# Editing a minibinder against a Knr4/Smi1-like protein

The target is a Knr4/Smi1-like domain-containing protein from Bacteroidota.

Target sequence: MNLLSQHLQFITKKSDHETLNKRFQTRYSYLPDDYLAFLKTYSLLTNQSDTTWFNSIADFNETNDENDFKWNEFEIQSLDAFDGDVEIEQEVKNFWNKHIPIILSVKKGYSYFAINVSEENFGKIYYGDEPEFEEAVLVSNSFTSFIEAIQNKSLKKEYLDLF

Starting binder: DEEEIFERLLARLLAGATKREAREEYMRWKEEHDPDYRQPYSRGEKGPARDLKFLITLFEEARARR

Every binding verdict here is computed from predicted structures, with nothing measured.

## Round 1: Lys53 to Ser

Binder Lys53, in helix 3, rests against target Ala81. With serine there, predicted affinity stays about level with the starting design, our first reference. Serine only grazes Ala81, suggesting that this contact contributes little. The edit is not kept.

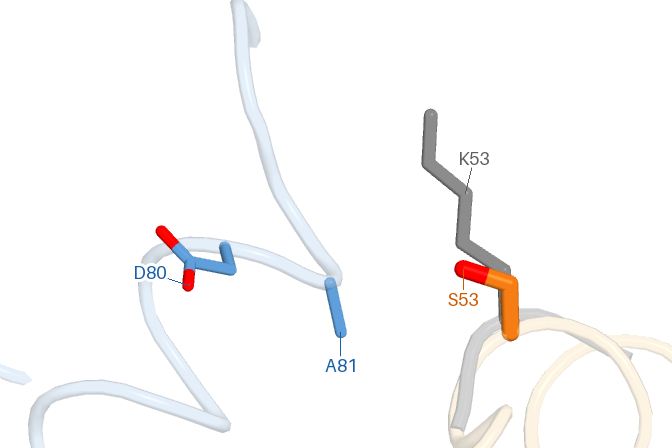
Lys53 to Ser near target Asp80 and Ala81, with the old side chain gray, the new one orange and target residues blue. These views use one predicted model apiece and draw its polar contacts as dashes; the text counts only contacts that most of the models share.

## Round 2: Gly44 to Ser

Gly44, in the binder's loop, brushes target Asp50, Glu66 and Asp68. Serine makes for an essentially unchanged binder in the prediction. It brushes the same residues, so the small side chain seems to fit without adding anything. The reference stands.

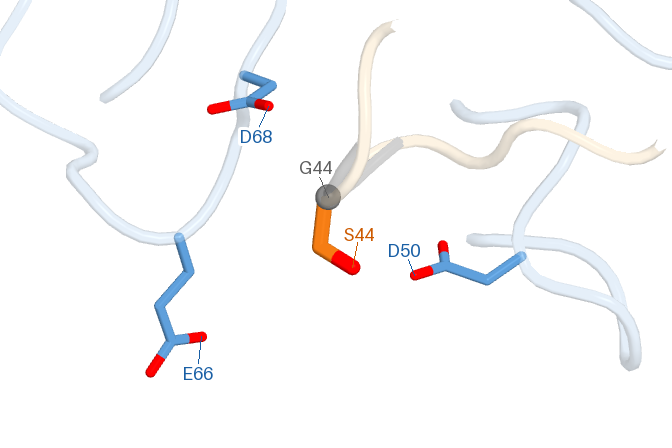
Gly44 to Ser beside target Asp50, Glu66 and Asp68.

## Round 3: Pro40 to Asp, Arg43 to Tyr

In the same loop, Pro40 lies against target Phe69, Val106 and Tyr110. Arg43 makes backbone hydrogen bonds with target Asp50 and Asp68, a salt bridge with Asp50, and contacts with Trp53 and Asn67.

The variant is expected to bind far less tightly than the reference and is dropped. No reliable bound pose emerges. Placing an acid against hydrophobic residues and removing a positive charge could both hurt.

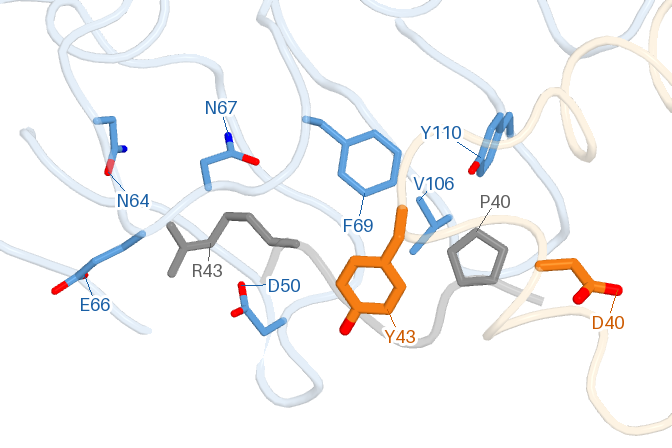
Pro40 to Asp and Arg43 to Tyr, overlaid on the reference pose near target Asp50, Phe69 and Tyr110.

## Round 4: Arg23 to Ala, Pro40 to Ser, Arg63 to His

Arg23, in binder helix 2, pairs with target Asp129 and hydrogen-bonds to the backbone of Lys108 and Glu130. Binder Pro40 covers its hydrophobic patch, while Arg63 in helix 3 pairs with target Glu132.

The modelled interaction is greatly weakened, so the reference stays. The binder cannot be placed with confidence, and lost salt bridges or lost packing could be responsible.

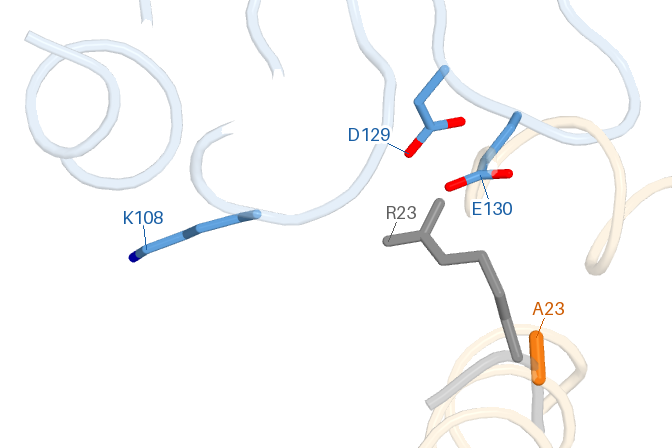
Arg23 to Ala, overlaid on the reference pose near target Lys108, Asp129 and Glu130.

## Round 5: Arg23 to Tyr, Ser42 to Thr, Gly44 to Ser

Binder Arg23 holds its salt bridge to target Asp129. In the loop, Ser42 leans on target Asp50, which Gly44 only skims. Predicted affinity rises, and this variant becomes the reference.

Tyr23 lies against target Gly109 and Glu130, hydrogen-bonding to the latter, while Thr42 and Ser44 make only glancing contacts. Binder Leu52 gains target Phe133, though binder Lys19 loses a salt bridge to target Glu135. The aromatic ring is a plausible source of the gain, but it is never tested alone.

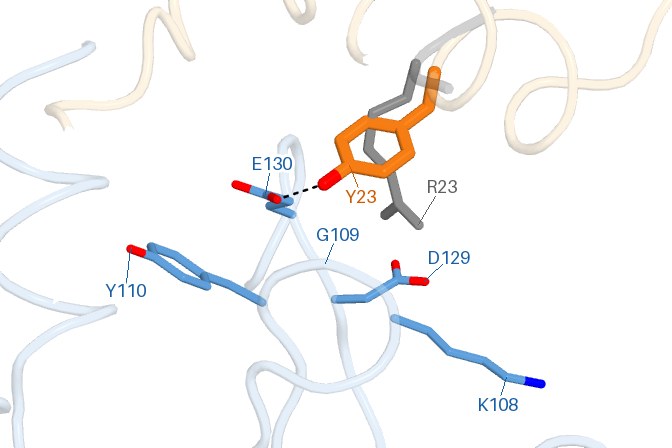
Arg23 to Tyr beside target Gly109, Asp129 and Glu130.

## Round 6: Arg20 to Ile, Arg43 to Tyr

Arg20, in binder helix 2, forms a salt bridge with target Asp129, as Arg43 does with target Asp50. Replacing both makes for a much worse predicted binder, which is discarded. Its pose is uncertain, but two fewer positive charges probably suit this acidic surface poorly.

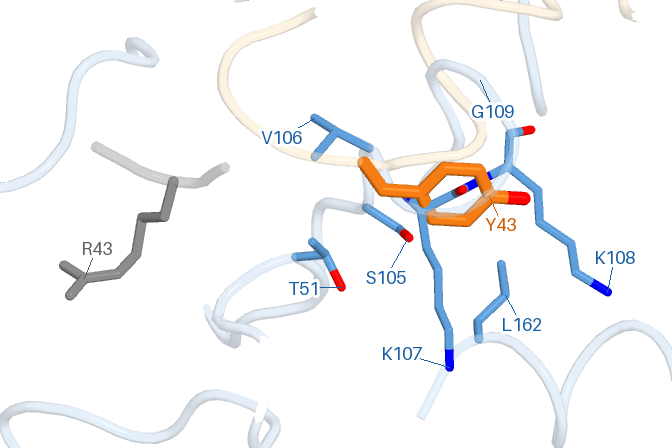
Arg43 to Tyr, overlaid on the reference pose, with target Thr51, Val106 and Lys107 among the residues drawn.

## Round 7: Lys46 to Arg

The binder's loop residue Lys46 lies across target Asp68 and Phe69 and pairs with Glu73. The variant is expected to bind about as well as the reference. Arginine keeps the salt bridge, which may be what matters, and its extra hydrogen bond to the Asp68 backbone brings no clear benefit. Lysine stays.

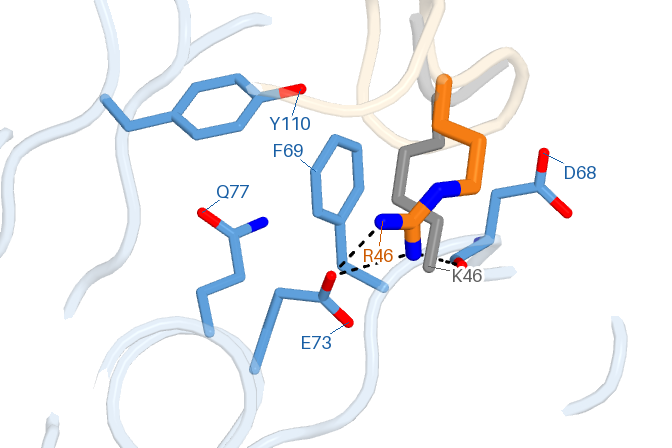
Lys46 to Arg beside target Asp68, Phe69 and Glu73.

## Round 8: Glu45 to Val, Leu55 to Ile

Glu45 in the binder's loop hardly reaches target Asp68, and Leu55 in helix 3 sits on target Pro131. The computed interaction is strengthened, and both edits enter the reference.

The new residues keep the same partners, so local contacts do not explain the gain. Removing an acid near Asp68 may ease repulsion. Helix 2 also engages more closely, with Lys19, Arg20 and Tyr23 adding contacts to target Glu132, Glu130 and Pro131 respectively, although binder Arg63 loses its salt bridge.

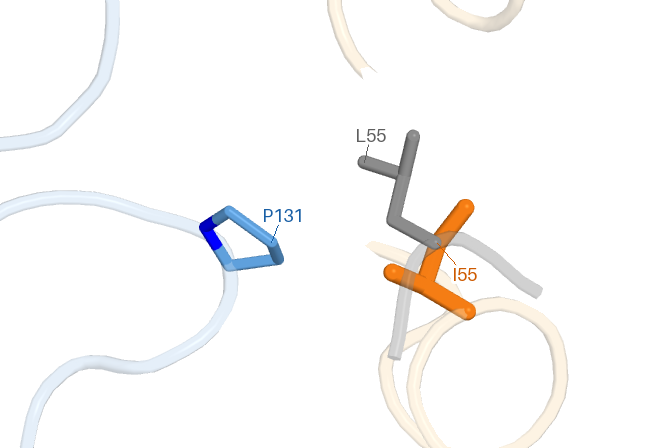
Leu55 to Ile against target Pro131.

## Round 9: Arg20 to Lys, Tyr23 to Arg, Ser44 to Gly

Binder Arg20 holds target Asp129 and the Glu130 backbone. Tyr23 covers target Glu130 and Pro131, and Ser44 makes only light contact. Predicted affinity sinks far below the reference, so none of the edits is kept.

Lys20 turns to target Glu158 while Arg23 takes over Asp129, and the binder's loop loses backbone hydrogen bonds to target Tyr110. Since position 44 made little difference in round 2, the helix 2 edits are the likelier cause.

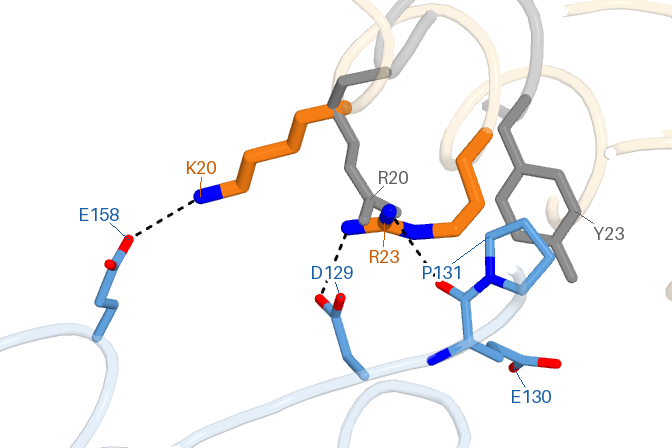
Tyr23 to Arg and Arg20 to Lys with target Asp129, Glu130, Pro131 and Glu158.

## Round 10: Arg43 to Leu, Arg50 to Trp, Leu52 to Gln

The loop's Arg43 grips target Asp50, while Arg50 lies on target Tyr110 and pairs with Glu130. Leu52 in helix 3 nestles among target Gln77, Ala81, Pro131 and Phe133.

These edits make for a far worse binder in the prediction and are dropped. With no dependable pose, the cause is a guess: two charges disappear, and a largely hydrophobic site receives a polar residue.

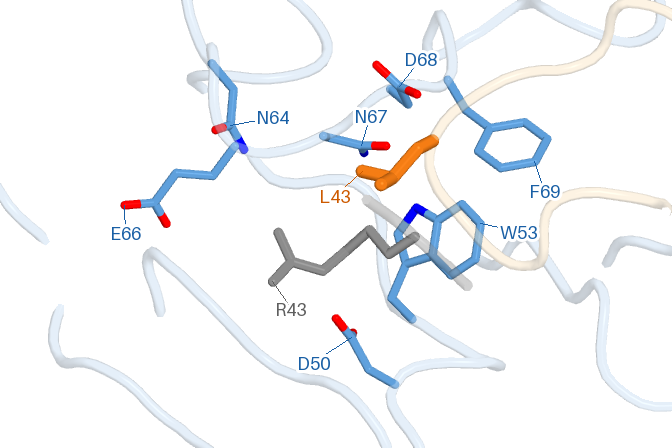
Arg43 to Leu, overlaid on the reference pose near target Asp50, Trp53 and Asn67.

## Round 11: Arg20 to Lys, Pro48 to Ile

Binder Arg20 links target Asp129 and Glu130, and the loop's Pro48 hydrogen-bonds through its backbone to target Tyr110. The variant is expected to bind much less tightly, leaving the reference in place.

Its placement is unreliable. Lysine may be unable to reproduce arginine's spread of hydrogen bonds, and losing proline may loosen the loop.

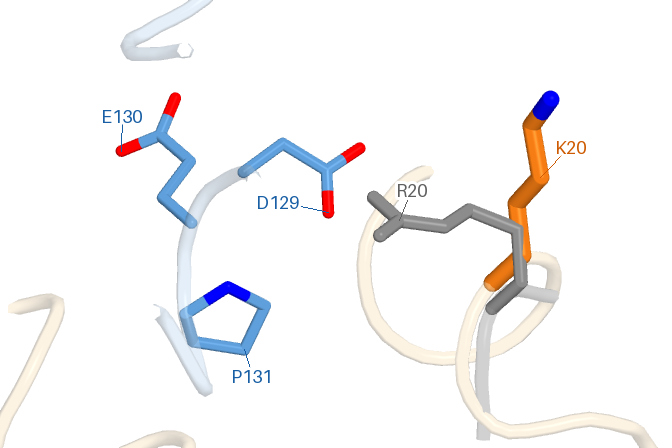
Arg20 to Lys near target Asp129, Glu130 and Pro131.

## Round 12: Ile56 to Tyr

Ile56, in binder helix 3, contacts target Phe82. With tyrosine, the predicted interaction is strengthened, giving a new reference.

Tyr56 keeps Phe82, reaches target Ala81 and Glu132, and hydrogen-bonds to the Pro131 backbone. This gain belongs to a single edit. The longer ring probably spans the gap between the target's helix and loop, with its hydroxyl supplying a polar anchor.

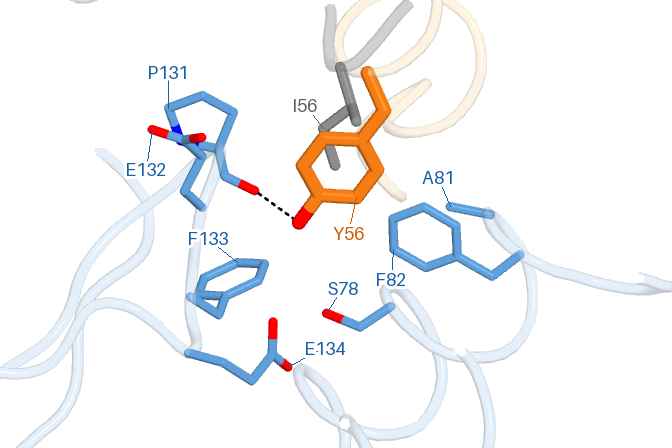
Ile56 to Tyr among target Ala81, Phe82, Pro131 and Glu132.

## Round 13: Arg43 to Pro, Ala49 to Ile, Lys53 to Leu

Binder Arg43 bonds to the backbone of target Asp50 and Asp68. Further along the loop, Ala49 touches target Gln77, and Lys53 in helix 3 meets target Ala81. Computed affinity falls far below the reference, and the variant is set aside.

No trustworthy pose is found. Proline lacks both arginine's charge and a backbone hydrogen to donate, and isoleucine may crowd Gln77.

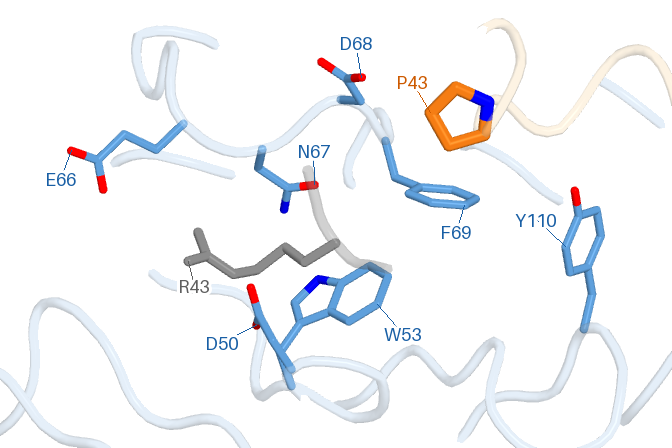
Arg43 to Pro, overlaid on the reference pose near target Asp50, Trp53 and Asp68.

## Round 14: Arg43 to Gly, Ile55 to Gln

The side chain of binder Arg43 lies against target Asp50, Trp53 and Asn67, while Ile55 rests on target Pro131. The pair of edits makes for a much poorer modelled binder and is not kept.

Gly43 retains the backbone hydrogen bonds but loses the salt bridge and packing, and Gln55 still touches Pro131. This suggests that arginine's side chain matters, though a polar glutamine against proline may share the blame.

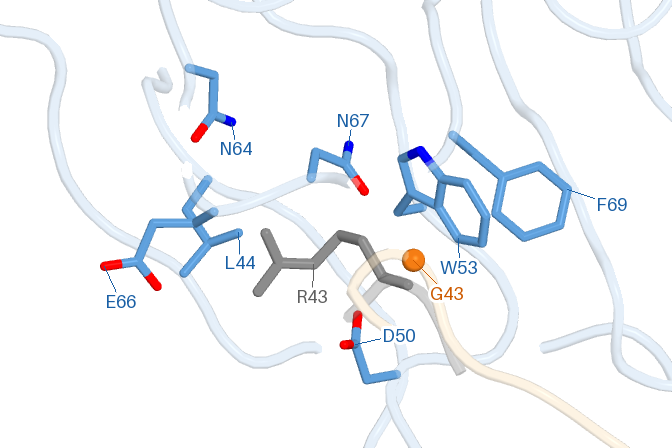
Arg43 to Gly beside target Asp50, Trp53 and Asn67.

## Round 15: Tyr23 to Arg, Lys46 to Pro

Binder Tyr23 covers target Glu130 and Pro131. Lys46 pairs with target Glu73 and bonds through its backbone to Asp68. The variant is predicted to bind far more weakly, so the reference holds.

Pro46 still touches target Asp68 and Phe69 but loses both polar links. Arg23 pairs with target Asp129, while binder Arg20 loses its bond to Glu130. Either edit could account for the drop.

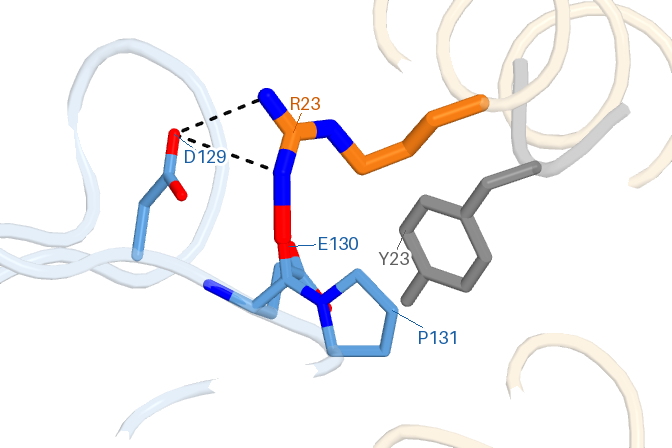
Tyr23 to Arg beside target Asp129, Glu130 and Pro131.

## Round 16: Lys53 to Arg

Binder Lys53 rests on target Ala81. With arginine, the modelled interaction is roughly preserved. Arg53 adds hydrogen bonds to the backbone of target Ala81 and Asp83, which perhaps only replace bonds to water. The reference keeps lysine.

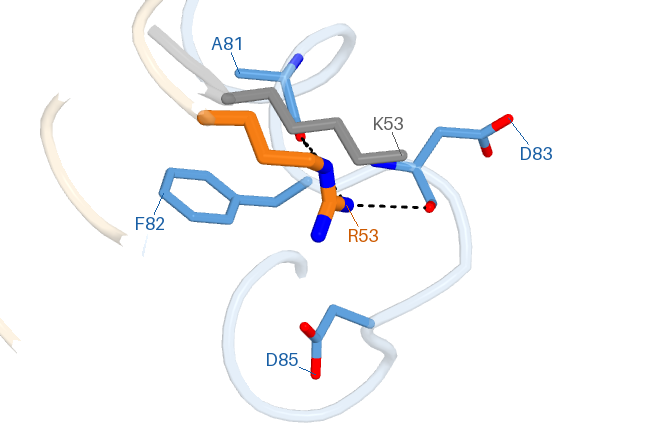
Lys53 to Arg near target Ala81, Phe82 and Asp83.

## Round 17: Tyr23 to Arg, Leu52 to Ala, Lys53 to Ser

Binder Tyr23 hydrogen-bonds to target Glu130, Leu52 sits among target Gln77, Pro131 and Phe133, and Lys53 touches target Ala81. Predicted affinity drops far below the reference, and the edits are discarded.

Ala52 touches target Phe82 and Pro131 but loses Gln77 and Phe133. Arg23 again takes target Asp129, while binder Arg20 and Tyr56 lose hydrogen bonds to the target's backbone. Ser53 was tolerated in round 1, which points toward the other two edits.

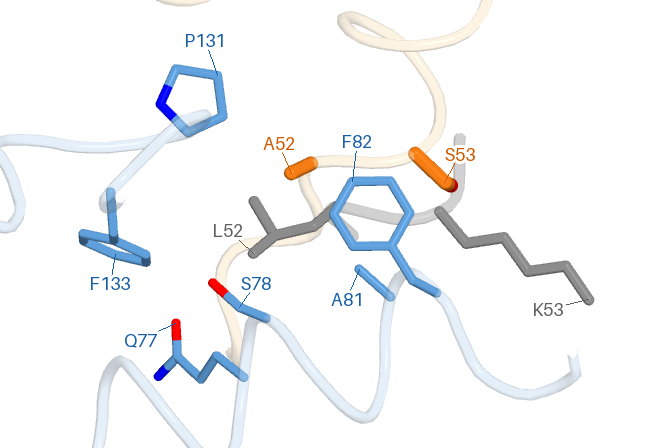
Leu52 to Ala and Lys53 to Ser near target Gln77, Ala81, Pro131 and Phe133.

## The final design

The best design is the round 12 variant, predicted to bind far better than the start. It carries Arg23 to Tyr, Ser42 to Thr, Gly44 to Ser, Glu45 to Val, Leu55 to Ile and Ile56 to Tyr.

Final binder: DEEEIFERLLARLLAGATKREAYEEYMRWKEEHDPDYRQPYTRSVKGPARDLKFIYTLFEEARARR

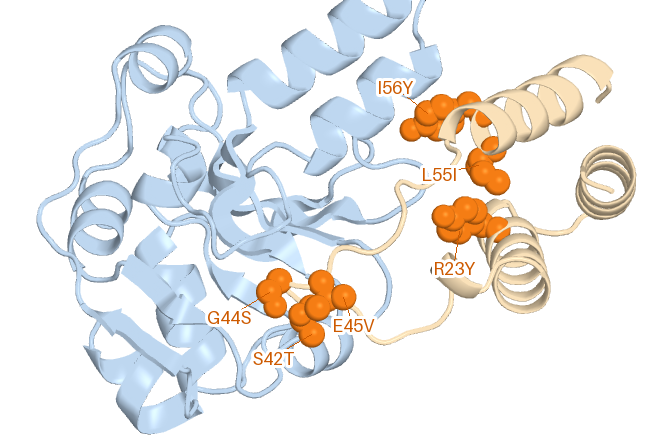
The final complex, with the target pale blue, the binder pale orange and changed side chains as orange spheres.

## What this target wants

The predictions favor well-placed positive charges: binder Arg20, Arg43 and Arg50 facing target Asp129, Asp50 and Glu130, and lysine or arginine at 46 facing target Glu73. Around target Pro131, they favor aromatic and hydrophobic side chains, supplied by binder Tyr23, Leu52, Ile55, Tyr56 and Phe59. Only Tyr56 has its benefit isolated. Binder positions 44 and 53 tolerate the single edits tried.

The predictions argue against replacing Arg43 or Arg20, restoring arginine at 23, making Leu52 small or polar, and adding or removing loop prolines. Every such variant fares far worse, although each carries several edits, so the individual costs remain uncertain.